# Mutations at the interface of a nanobody designed against the YcgR PilZ domain

The target was the PilZ domain of the flagellar brake protein YcgR from *Thauera aminoaromatica*. The site comprised exposed β-strands and neighbouring loops. All structures and outcomes described here were computational predictions, and none came from a binding experiment.

Target sequence: QRREFYRLQVPLAHELSCLLKAEDLARKPVEVSARVIDIGAGGVAVVVPTGAAEFVIGGTLPACRLALPDGEPIELDLEVRNLNRQTQRNGTEQLRVGLRFAALPRAADTRIQRYIFK

Starting nanobody: EVQLVESGGGVVQPGRSLRLSCAASGFSFRNFFMHWVRQAPGKGLEWIGNINIFRDTRYNPSLKSLVTISRDDSTNTLYLQMNSLRAEDTAIYYCARSAIGTVGSPPDLDLLDYWGKGTLVTVSS

Co-folded model of the target and the binder:
Amino acid sequence: QRREFYRLQVPLAHELSCLLKAEDLARKPVEVSARVIDIGAGGVAVVVPTGAAEFVIGGTLPACRLALPDGEPIELDLEVRNLNRQTQRNGTEQLRVGLRFAALPRAADTRIQRYIFK
Amino acid sequence: EVQLVESGGGVVQPGRSLRLSCAASGFSFRNFFMHWVRQAPGKGLEWIGNINIFRDTRYNPSLKSLVTISRDDSTNTLYLQMNSLRAEDTAIYYCARSAIGTVGSPPDLDLLDYWGKGTLVTVSS
């Protein structure tokens, strides 16, 4: 696997979170704290509670923030690429959201690559 | 199990300041919005404010100049600083968490999935 296709799996001991700027069902702005489950050079996959916000494939979430352990959060735009609804064994529903980095600044790209390939 | 334990309540004179604490355990505190909510005797719940995972704060506009919310993720502790206390600030004060924060309005309190038991603040001469 070439470096640009590698996806680092983030274990349940969650060291990475993302703050998503999204809209609720009434189209009001909300912020969603989302646990990162994997990260690659091109994006992240996160999990969120179902029903709390509306995500649209192809939609852009502007000015989200990604927490990396090595410094200040990265501000970035994210594009929704895929959605998978999941029902956990206890009946709790969650949504897996695949997100692409849009317009990623070079400094942020460098920090993300260093985190992935450290 | 998720636990939120408030402390710092008590009797305080009008005009004084008070800092409340909320000790969290059983979950990844740093990854949640944390909220303060109060309930005066015989009244409904009043949202005070919240703080997100990057320490941005939002406040009920009626209380914005009187309160400050902060968090210490190294000790899993949420704080509420209250200044210039008045008799109408007498209430039970709760901390609570959520995965979601609203923008521009108080949240639907049903979004707060775990609450502490509260700490009583009495503002009295």
């Amino acid at each position: 696997q070439r470096r640009e296709f590698y996806r680092l799996q983030v274990p349940l001991a969650h060291e990475l979170s993302c703050l998503l700027k999204a809209e609720d069902l009434a189209r009001k702005p909300v912020e969603v704290s989302a646990r990162v489950i994997d990260i690659g050079a091109g994006g992240v996959a996160v999990v969120v509670p179902t029903g709390a916000a509306e995500f649209v494939i192809g939609g852009t979430l502007p000015a989200c923030r990604l927490a990396l352990p090595d410094g200040e959060p990265i501000e970035l735009d994210l594009e929704v690429r895929n959605l998978n609804r999941q029902t956990q064994r206890n009946g709790t529903e969650q949504l897996r959201v695949g997100l692409r980095f849009a317009a990623l600044p070079r400094a942020a790209d460098t920090r993300i690559q260093r985190y992935i390939f450290k | 199990e998720v636990q939120l334990v408030e402390s710092g309540g008590g009797v305080v004179q009008p005009g004084r300041s008070l800092r409340l604490s909320c000790a969290a355990s059983g979950f990844s505190f740093r990854n949640f919005f944390m909220h303060w909510v109060r309930q005066a005797p015989g009244k409904g719940l009043e949202w005070i404010g919240n703080i997100n995972i990057f320490r941005d704060t939002r406040y009920n506009p009626s209380l914005k100049s009187l309160v400050t919310i902060s968090r210490d993720d190294s000790t899993n502790t949420l704080y509420l600083q209250m200044n210039s206390l008045r008799a109408e600030d007498t209430a039970i004060y709760y901390c609570a968490r959520s995965a979601i924060g609203t923008v521009g309005s108080p949240p639907d309190l049903d979004l707060l999935d775990y609450w502490g038991k509260g700490t009583l603040v009495t503002v009295s001469s």

Residues are numbered sequentially along each chain, without an antibody numbering scheme. In the starting binder, A99, G101 and V103 of CDR3 formed backbone hydrogen bonds with target S33, E31 and P29, respectively. CDR1 met target S17, L19, E31 and S33, while CDR2 covered target L19 and formed salt bridges with E31 and R65. Each variant was made from the best design so far and compared with it.

## N52F + A99L

Binder N52 hydrogen-bonded to target E31, while A99 paired with the backbone of target S33 and touched P49. With both mutated, predicted binding was essentially unchanged, and the starting design was retained. F52 exchanged the hydrogen bond for contact with target L19 and S33, and L99 kept alanine's partners. Opposing effects may have cancelled.

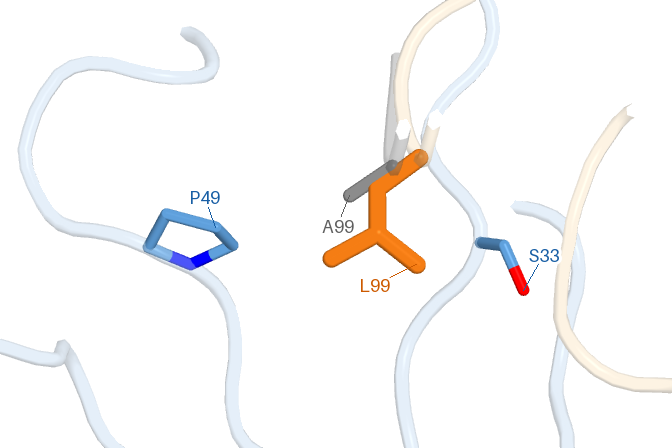
A99L beside target S33 and P49, with the old side chain gray, the new one orange and target residues blue. In every panel, a dashed line is a polar contact in that particular model; the text follows the consensus of the predictions, so the two can differ.

## F54V

In CDR2, F54 lay against target L19, R65, A67 and P73. Valine came out ahead in the prediction and was carried forward. It touched only R65 and P73, but binder S28 now reached target E15, and I53 reached target S33. The smaller side chain may have let the neighbouring loops settle closer.

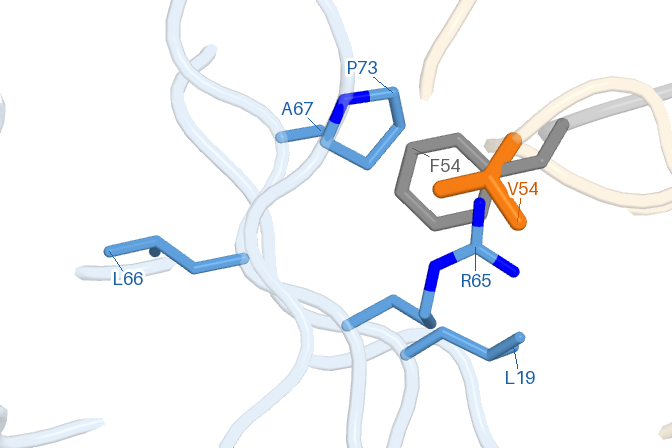
F54V with target L19, R65, A67 and P73.

## S28K

S28, in CDR1, rested against target E15. The predicted effect of lysine was slightly negative, so serine stayed. K28 formed a salt bridge with E15, while binder F33 lost contact with target S33. An exposed ion pair often gains little, and this one may not have repaid the lost packing.

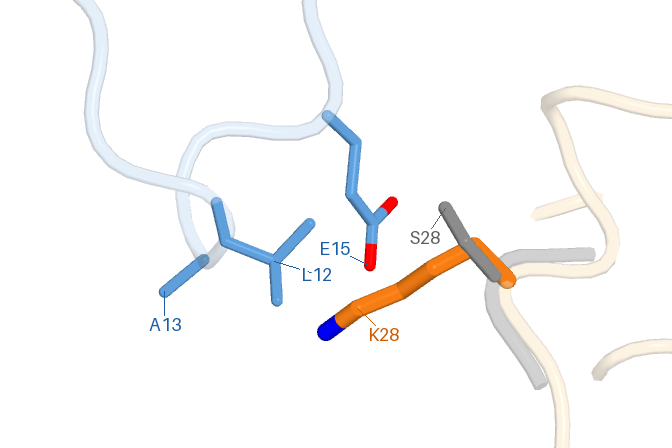
S28K near target L12, A13 and E15.

## I53H

I53 of CDR2 contacted target S17, L19 and S33. Histidine greatly reduced predicted binding and was discarded. No reliable binding geometry emerged, so contacts could not explain the loss, although a polar ring may fit poorly beside target L19.

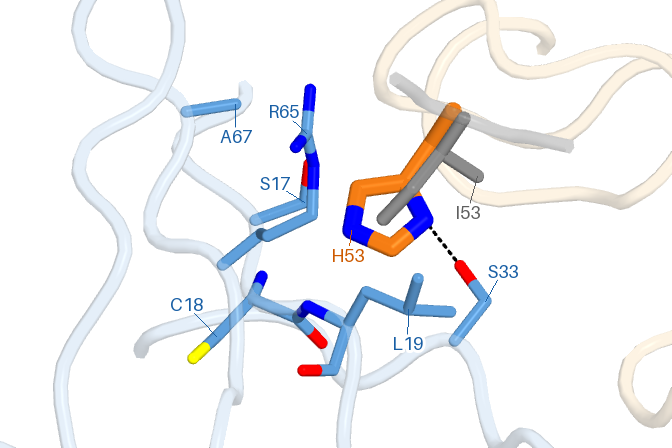
I53H among target S17, L19, S33 and R65.

## R58Y + A99L

R58 in CDR2 formed a salt bridge with target E31, and binder A99 met target S33 and P49. The modelled interface improved, and both mutations were kept. Y58 lay against E31 and hydrogen-bonded to it, while L99 preserved alanine's contacts. Binder N31 gained a hydrogen bond to the target E15 backbone, although V103 stopped packing against target P29 and V30. Larger nonpolar surfaces may have helped, but neither mutation could be credited separately.

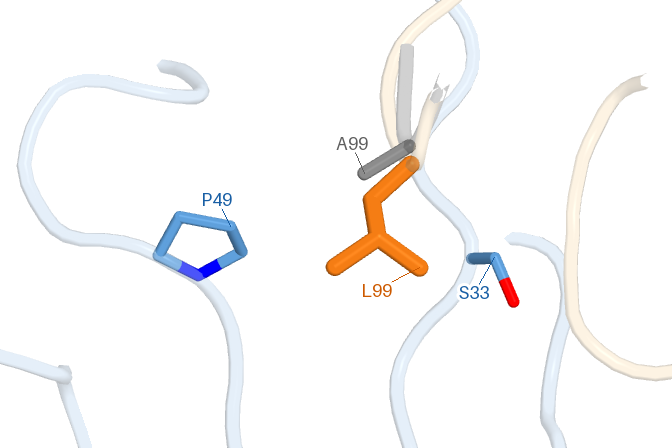
A99L with target S33 and P49.

## N31F + I53V

N31 in CDR1 hydrogen-bonded to target E15, S17 and S33, and binder I53 touched target L19 and S33. This variant fell slightly behind in the prediction and was dropped. F31 spread across target E15, L16, S17 and R35 but retained only the backbone hydrogen bond to S33, and V53 touched only L19. Either lost polar bonds or reduced packing at position 53 could have been responsible.

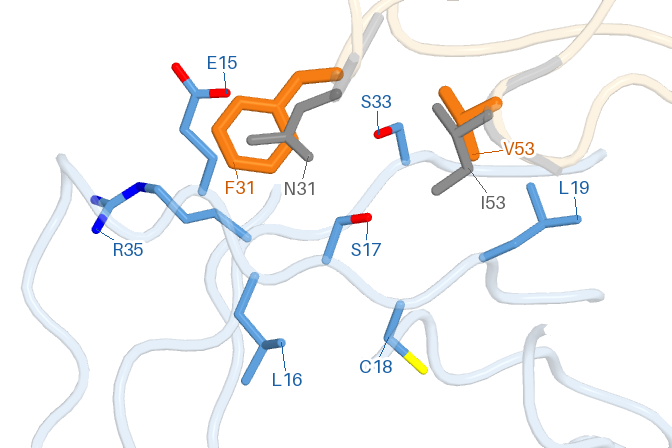
N31F + I53V with target E15, S17, L19, S33 and R35.

## D56H

D56 in CDR2 formed a salt bridge with target R65 but also sat near the negatively charged target E31. Histidine left predicted binding about the same and was not adopted. H56 had no persistent target contact, while binder R55 gained a salt bridge with target E72. Removing an attraction and a repulsion together may have had little net effect.

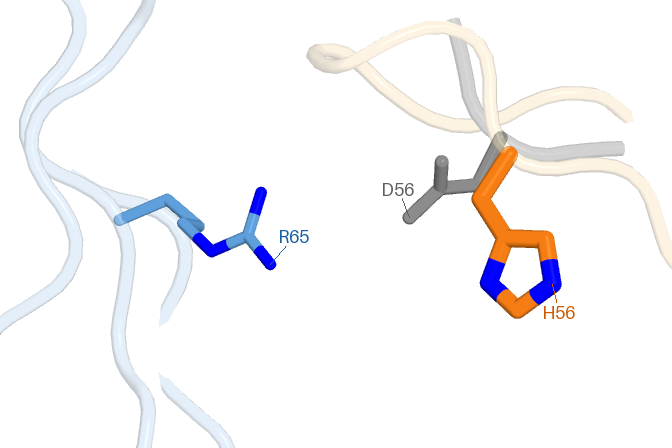
D56H beside target R65.

## L99H

Binder L99 paired with the backbone of target S33 and leaned on P49. With histidine the modelled interface deteriorated, so leucine remained. Both contacts persisted, which suggested that the nonpolar proline ring was better matched by an aliphatic side chain than by polar imidazole.

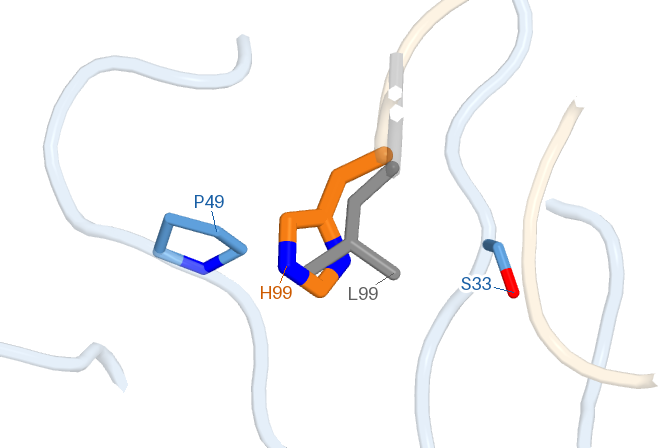
L99H with target S33 and P49.

## I53L

Binder I53 spanned target L19 and S33. Its isomer leucine came out about level in the prediction, and isoleucine was retained. L53 touched only S33, and the bonds from binder D56 to target R65 and from Y58 to target E31 disappeared. New contacts from binder R30 to target E15 and from V103 to target P29 may have compensated.

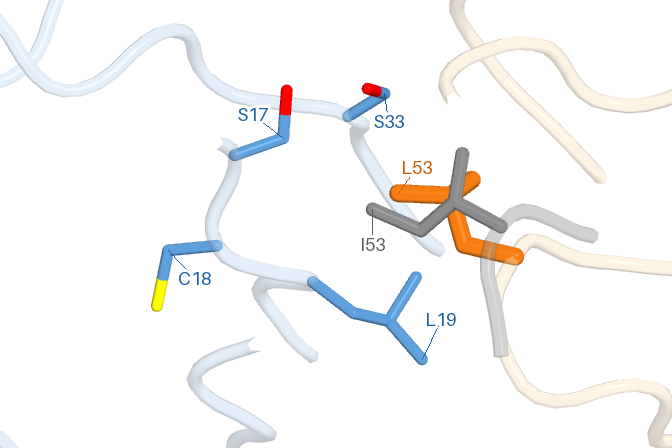
I53L near target S17, C18, L19 and S33.

## F33A

The ring of F33 in CDR1 covered target L19, E31, V32 and S33. Truncation to alanine had a roughly neutral predicted effect and was not carried forward. A33 only grazed S33, but binder L99, V103 and L111 gained packing against target S33, P29 and A52, respectively. CDR3 may have made up for the missing ring.

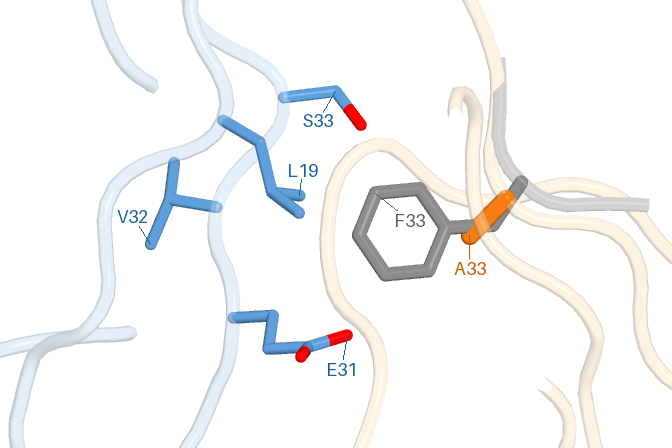
F33A with target L19, E31, V32 and S33.

## I53Q

Binder I53 presented a hydrocarbon surface to target L19 and S33. Glutamine slightly reduced predicted binding and was set aside. Q53 hydrogen-bonded to S33 but left L19, and binder D56 and Y58 lost their polar bonds to the target. Leucine had incurred the same losses without penalty, so the added polarity may have accounted for the small difference.

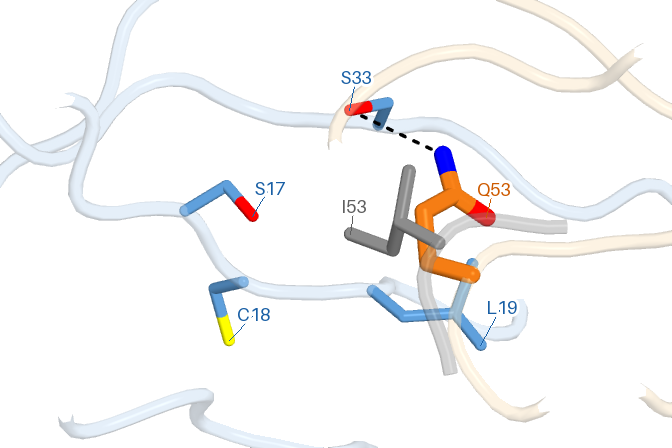
I53Q near target S17, C18, L19 and S33.

## V103P

In the best design so far, V103 of CDR3 touched only target E31. Proline came out slightly ahead in the prediction and was kept. It lay along target P29, V30 and E31, and this wider coverage of the strand probably provided the modest gain.

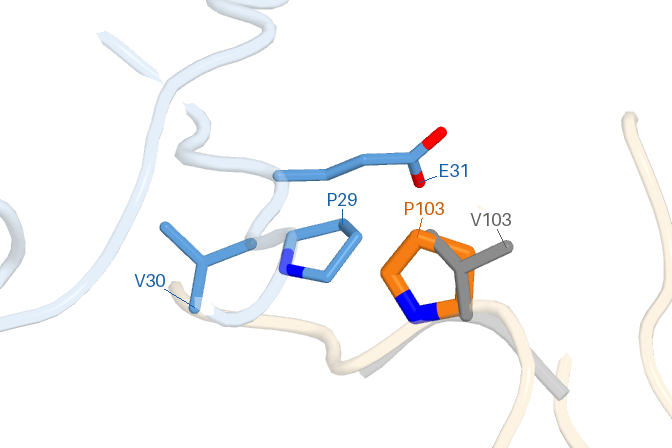
V103P along target P29, V30 and E31.

## N52W

The only contact of N52 in CDR2 was its hydrogen bond to target E31. The predicted effect of tryptophan was strongly negative, and asparagine stayed. W52 reached target L19, S33 and R65 and hydrogen-bonded to S33, but left E31. Binder S28 and N31 also lost hydrogen bonds to target E15, suggesting that the bulky ring disturbed the seating of CDR1.

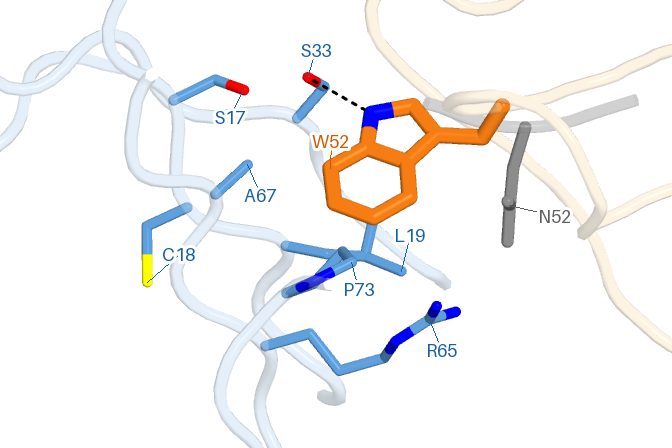
N52W among target S17, L19, S33 and R65.

## P103M

Binder P103 covered target P29, V30 and E31. Predicted binding was nearly unchanged with methionine, and proline was retained. M103 touched the same residues, although CDR1 lost some contacts with target E15. Coverage of the strand therefore seemed more important than proline's rigidity.

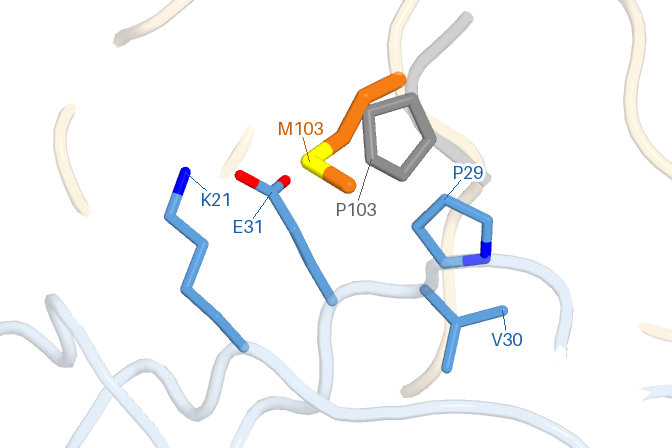
P103M with target K21, P29, V30 and E31.

## I53Y + G101W

Binder I53 sat against target L19 and S33, while G101 paired with the backbone of target E31. The double mutation fell far behind in the prediction and was rejected. The binder could not be placed with confidence, leaving no contacts to interpret. Either large ring might have obstructed the interface.

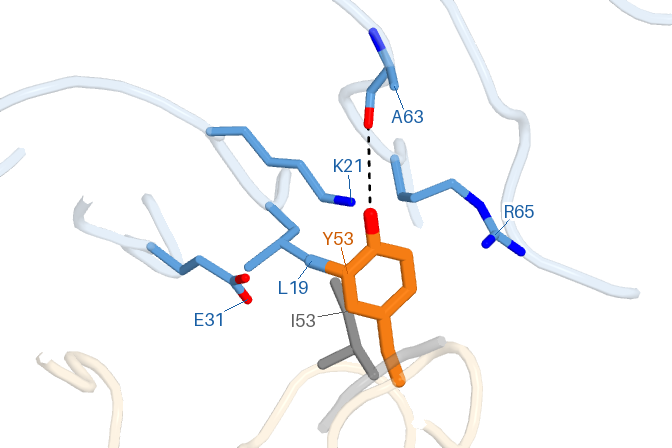
I53Y, with the old binder laid onto the new pose, near target L19, K21, E31 and R65.

## L99S

Binder L99 met target S33 through its backbone and also rested on P49. Serine reduced predicted binding and was not kept. The backbone bond survived, but the P49 contact was lost, as was the salt bridge from binder D56 to target R65. Together with L99H, this pointed to a preference for a nonpolar side chain here.

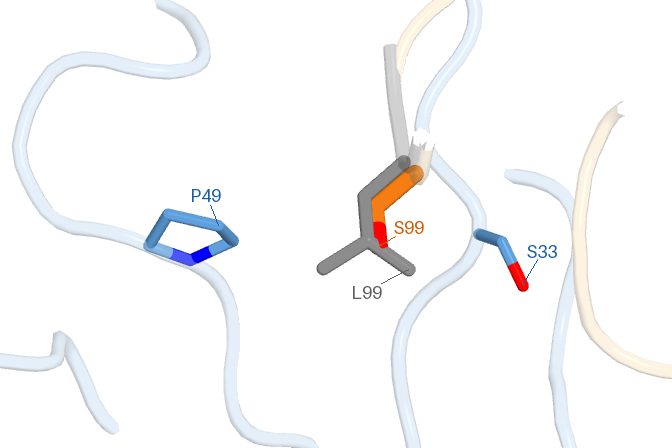
L99S beside target S33 and P49.

## L111Y

L111 in CDR3 made no consistent contact with the target. With tyrosine the modelled interface was about as good as before, and leucine remained. Y111 reached target A52, but binder S28 and D56 lost their bonds to target E15 and R65, respectively, perhaps offsetting the added packing.

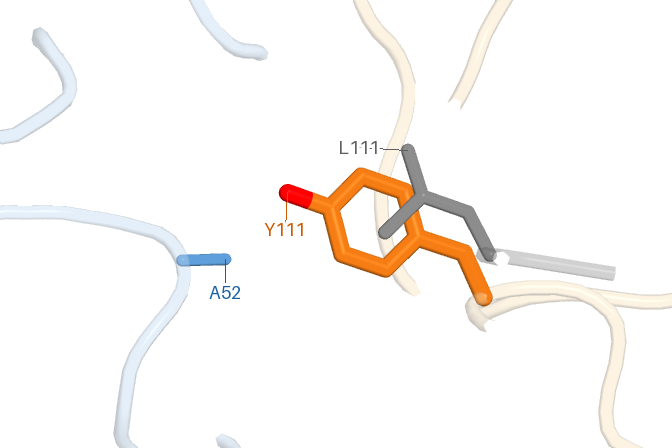
L111Y beside target A52.

## N52H

Binder N52 was hydrogen-bonded to target E31. With histidine the modelled interface deteriorated sharply, and the mutation was discarded. H52 still bonded to E31 and also packed against it and target L19, while binder F33 lost contact with target V32 and S33. The ring may have crowded its neighbours, but since F33A had been tolerated, the contacts did not explain so large a loss.

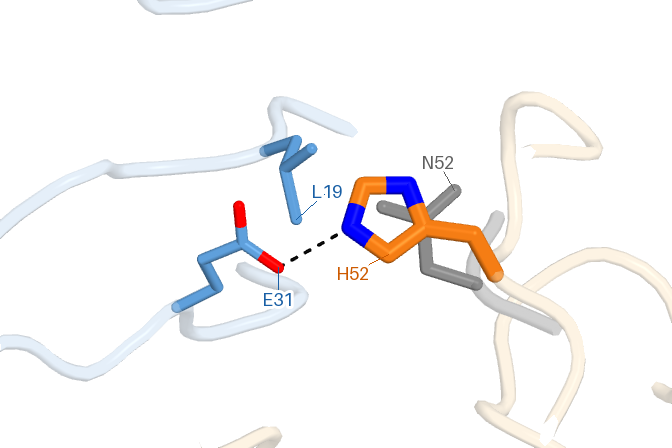
N52H with target L19 and E31.

## The resulting design

The best design overall carried F54V + R58Y + A99L + V103P. It came out far ahead of the starting nanobody in the prediction, and its interface was modelled with confidence.

Final nanobody: EVQLVESGGGVVQPGRSLRLSCAASGFSFRNFFMHWVRQAPGKGLEWIGNINIVRDTYYNPSLKSLVTISRDDSTNTLYLQMNSLRAEDTAIYYCARSLIGTPGSPPDLDLLDYWGKGTLVTVSS

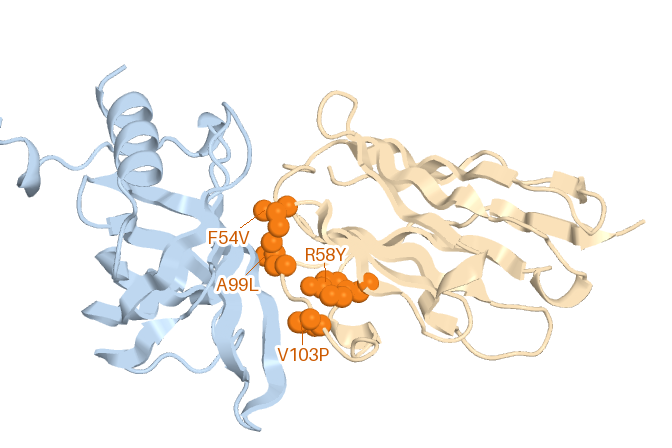
The final complex, with the target pale blue, the binder pale orange and the side chains that differ from the start as orange spheres.

## What the predictions favored

The predictions favored a CDR3 laid along the target strand from P29 to S33, held by backbone hydrogen bonds from binder positions 99 and 101. Leucine at 99, facing target P49, was preferred to histidine or serine. Proline or methionine at 103 covered target P29 to E31 comparably. Glycine was retained at 101, though it was never mutated alone.

In CDR2, the preferred residues were asparagine at 52 for target E31, isoleucine or leucine at 53, and valine in place of phenylalanine at 54, against target R65 and P73. Tyrosine at 58 also bonded to target E31, but its gain was seen only together with A99L. In CDR1, S28 and N31 supplied hydrogen bonds around target E15 and S17, while binder positions 33, 56 and 111 each tolerated the one substitution tried.

The predictions argued most strongly against rings at binder positions 52 and 53. Histidine at either, tryptophan at 52, and I53Y + G101W all caused large predicted losses. The exception, N52F, was neutral but was tested only alongside A99L. Extra contacts from a larger side chain did not reliably improve predicted binding, and they often came with losses elsewhere in the interface.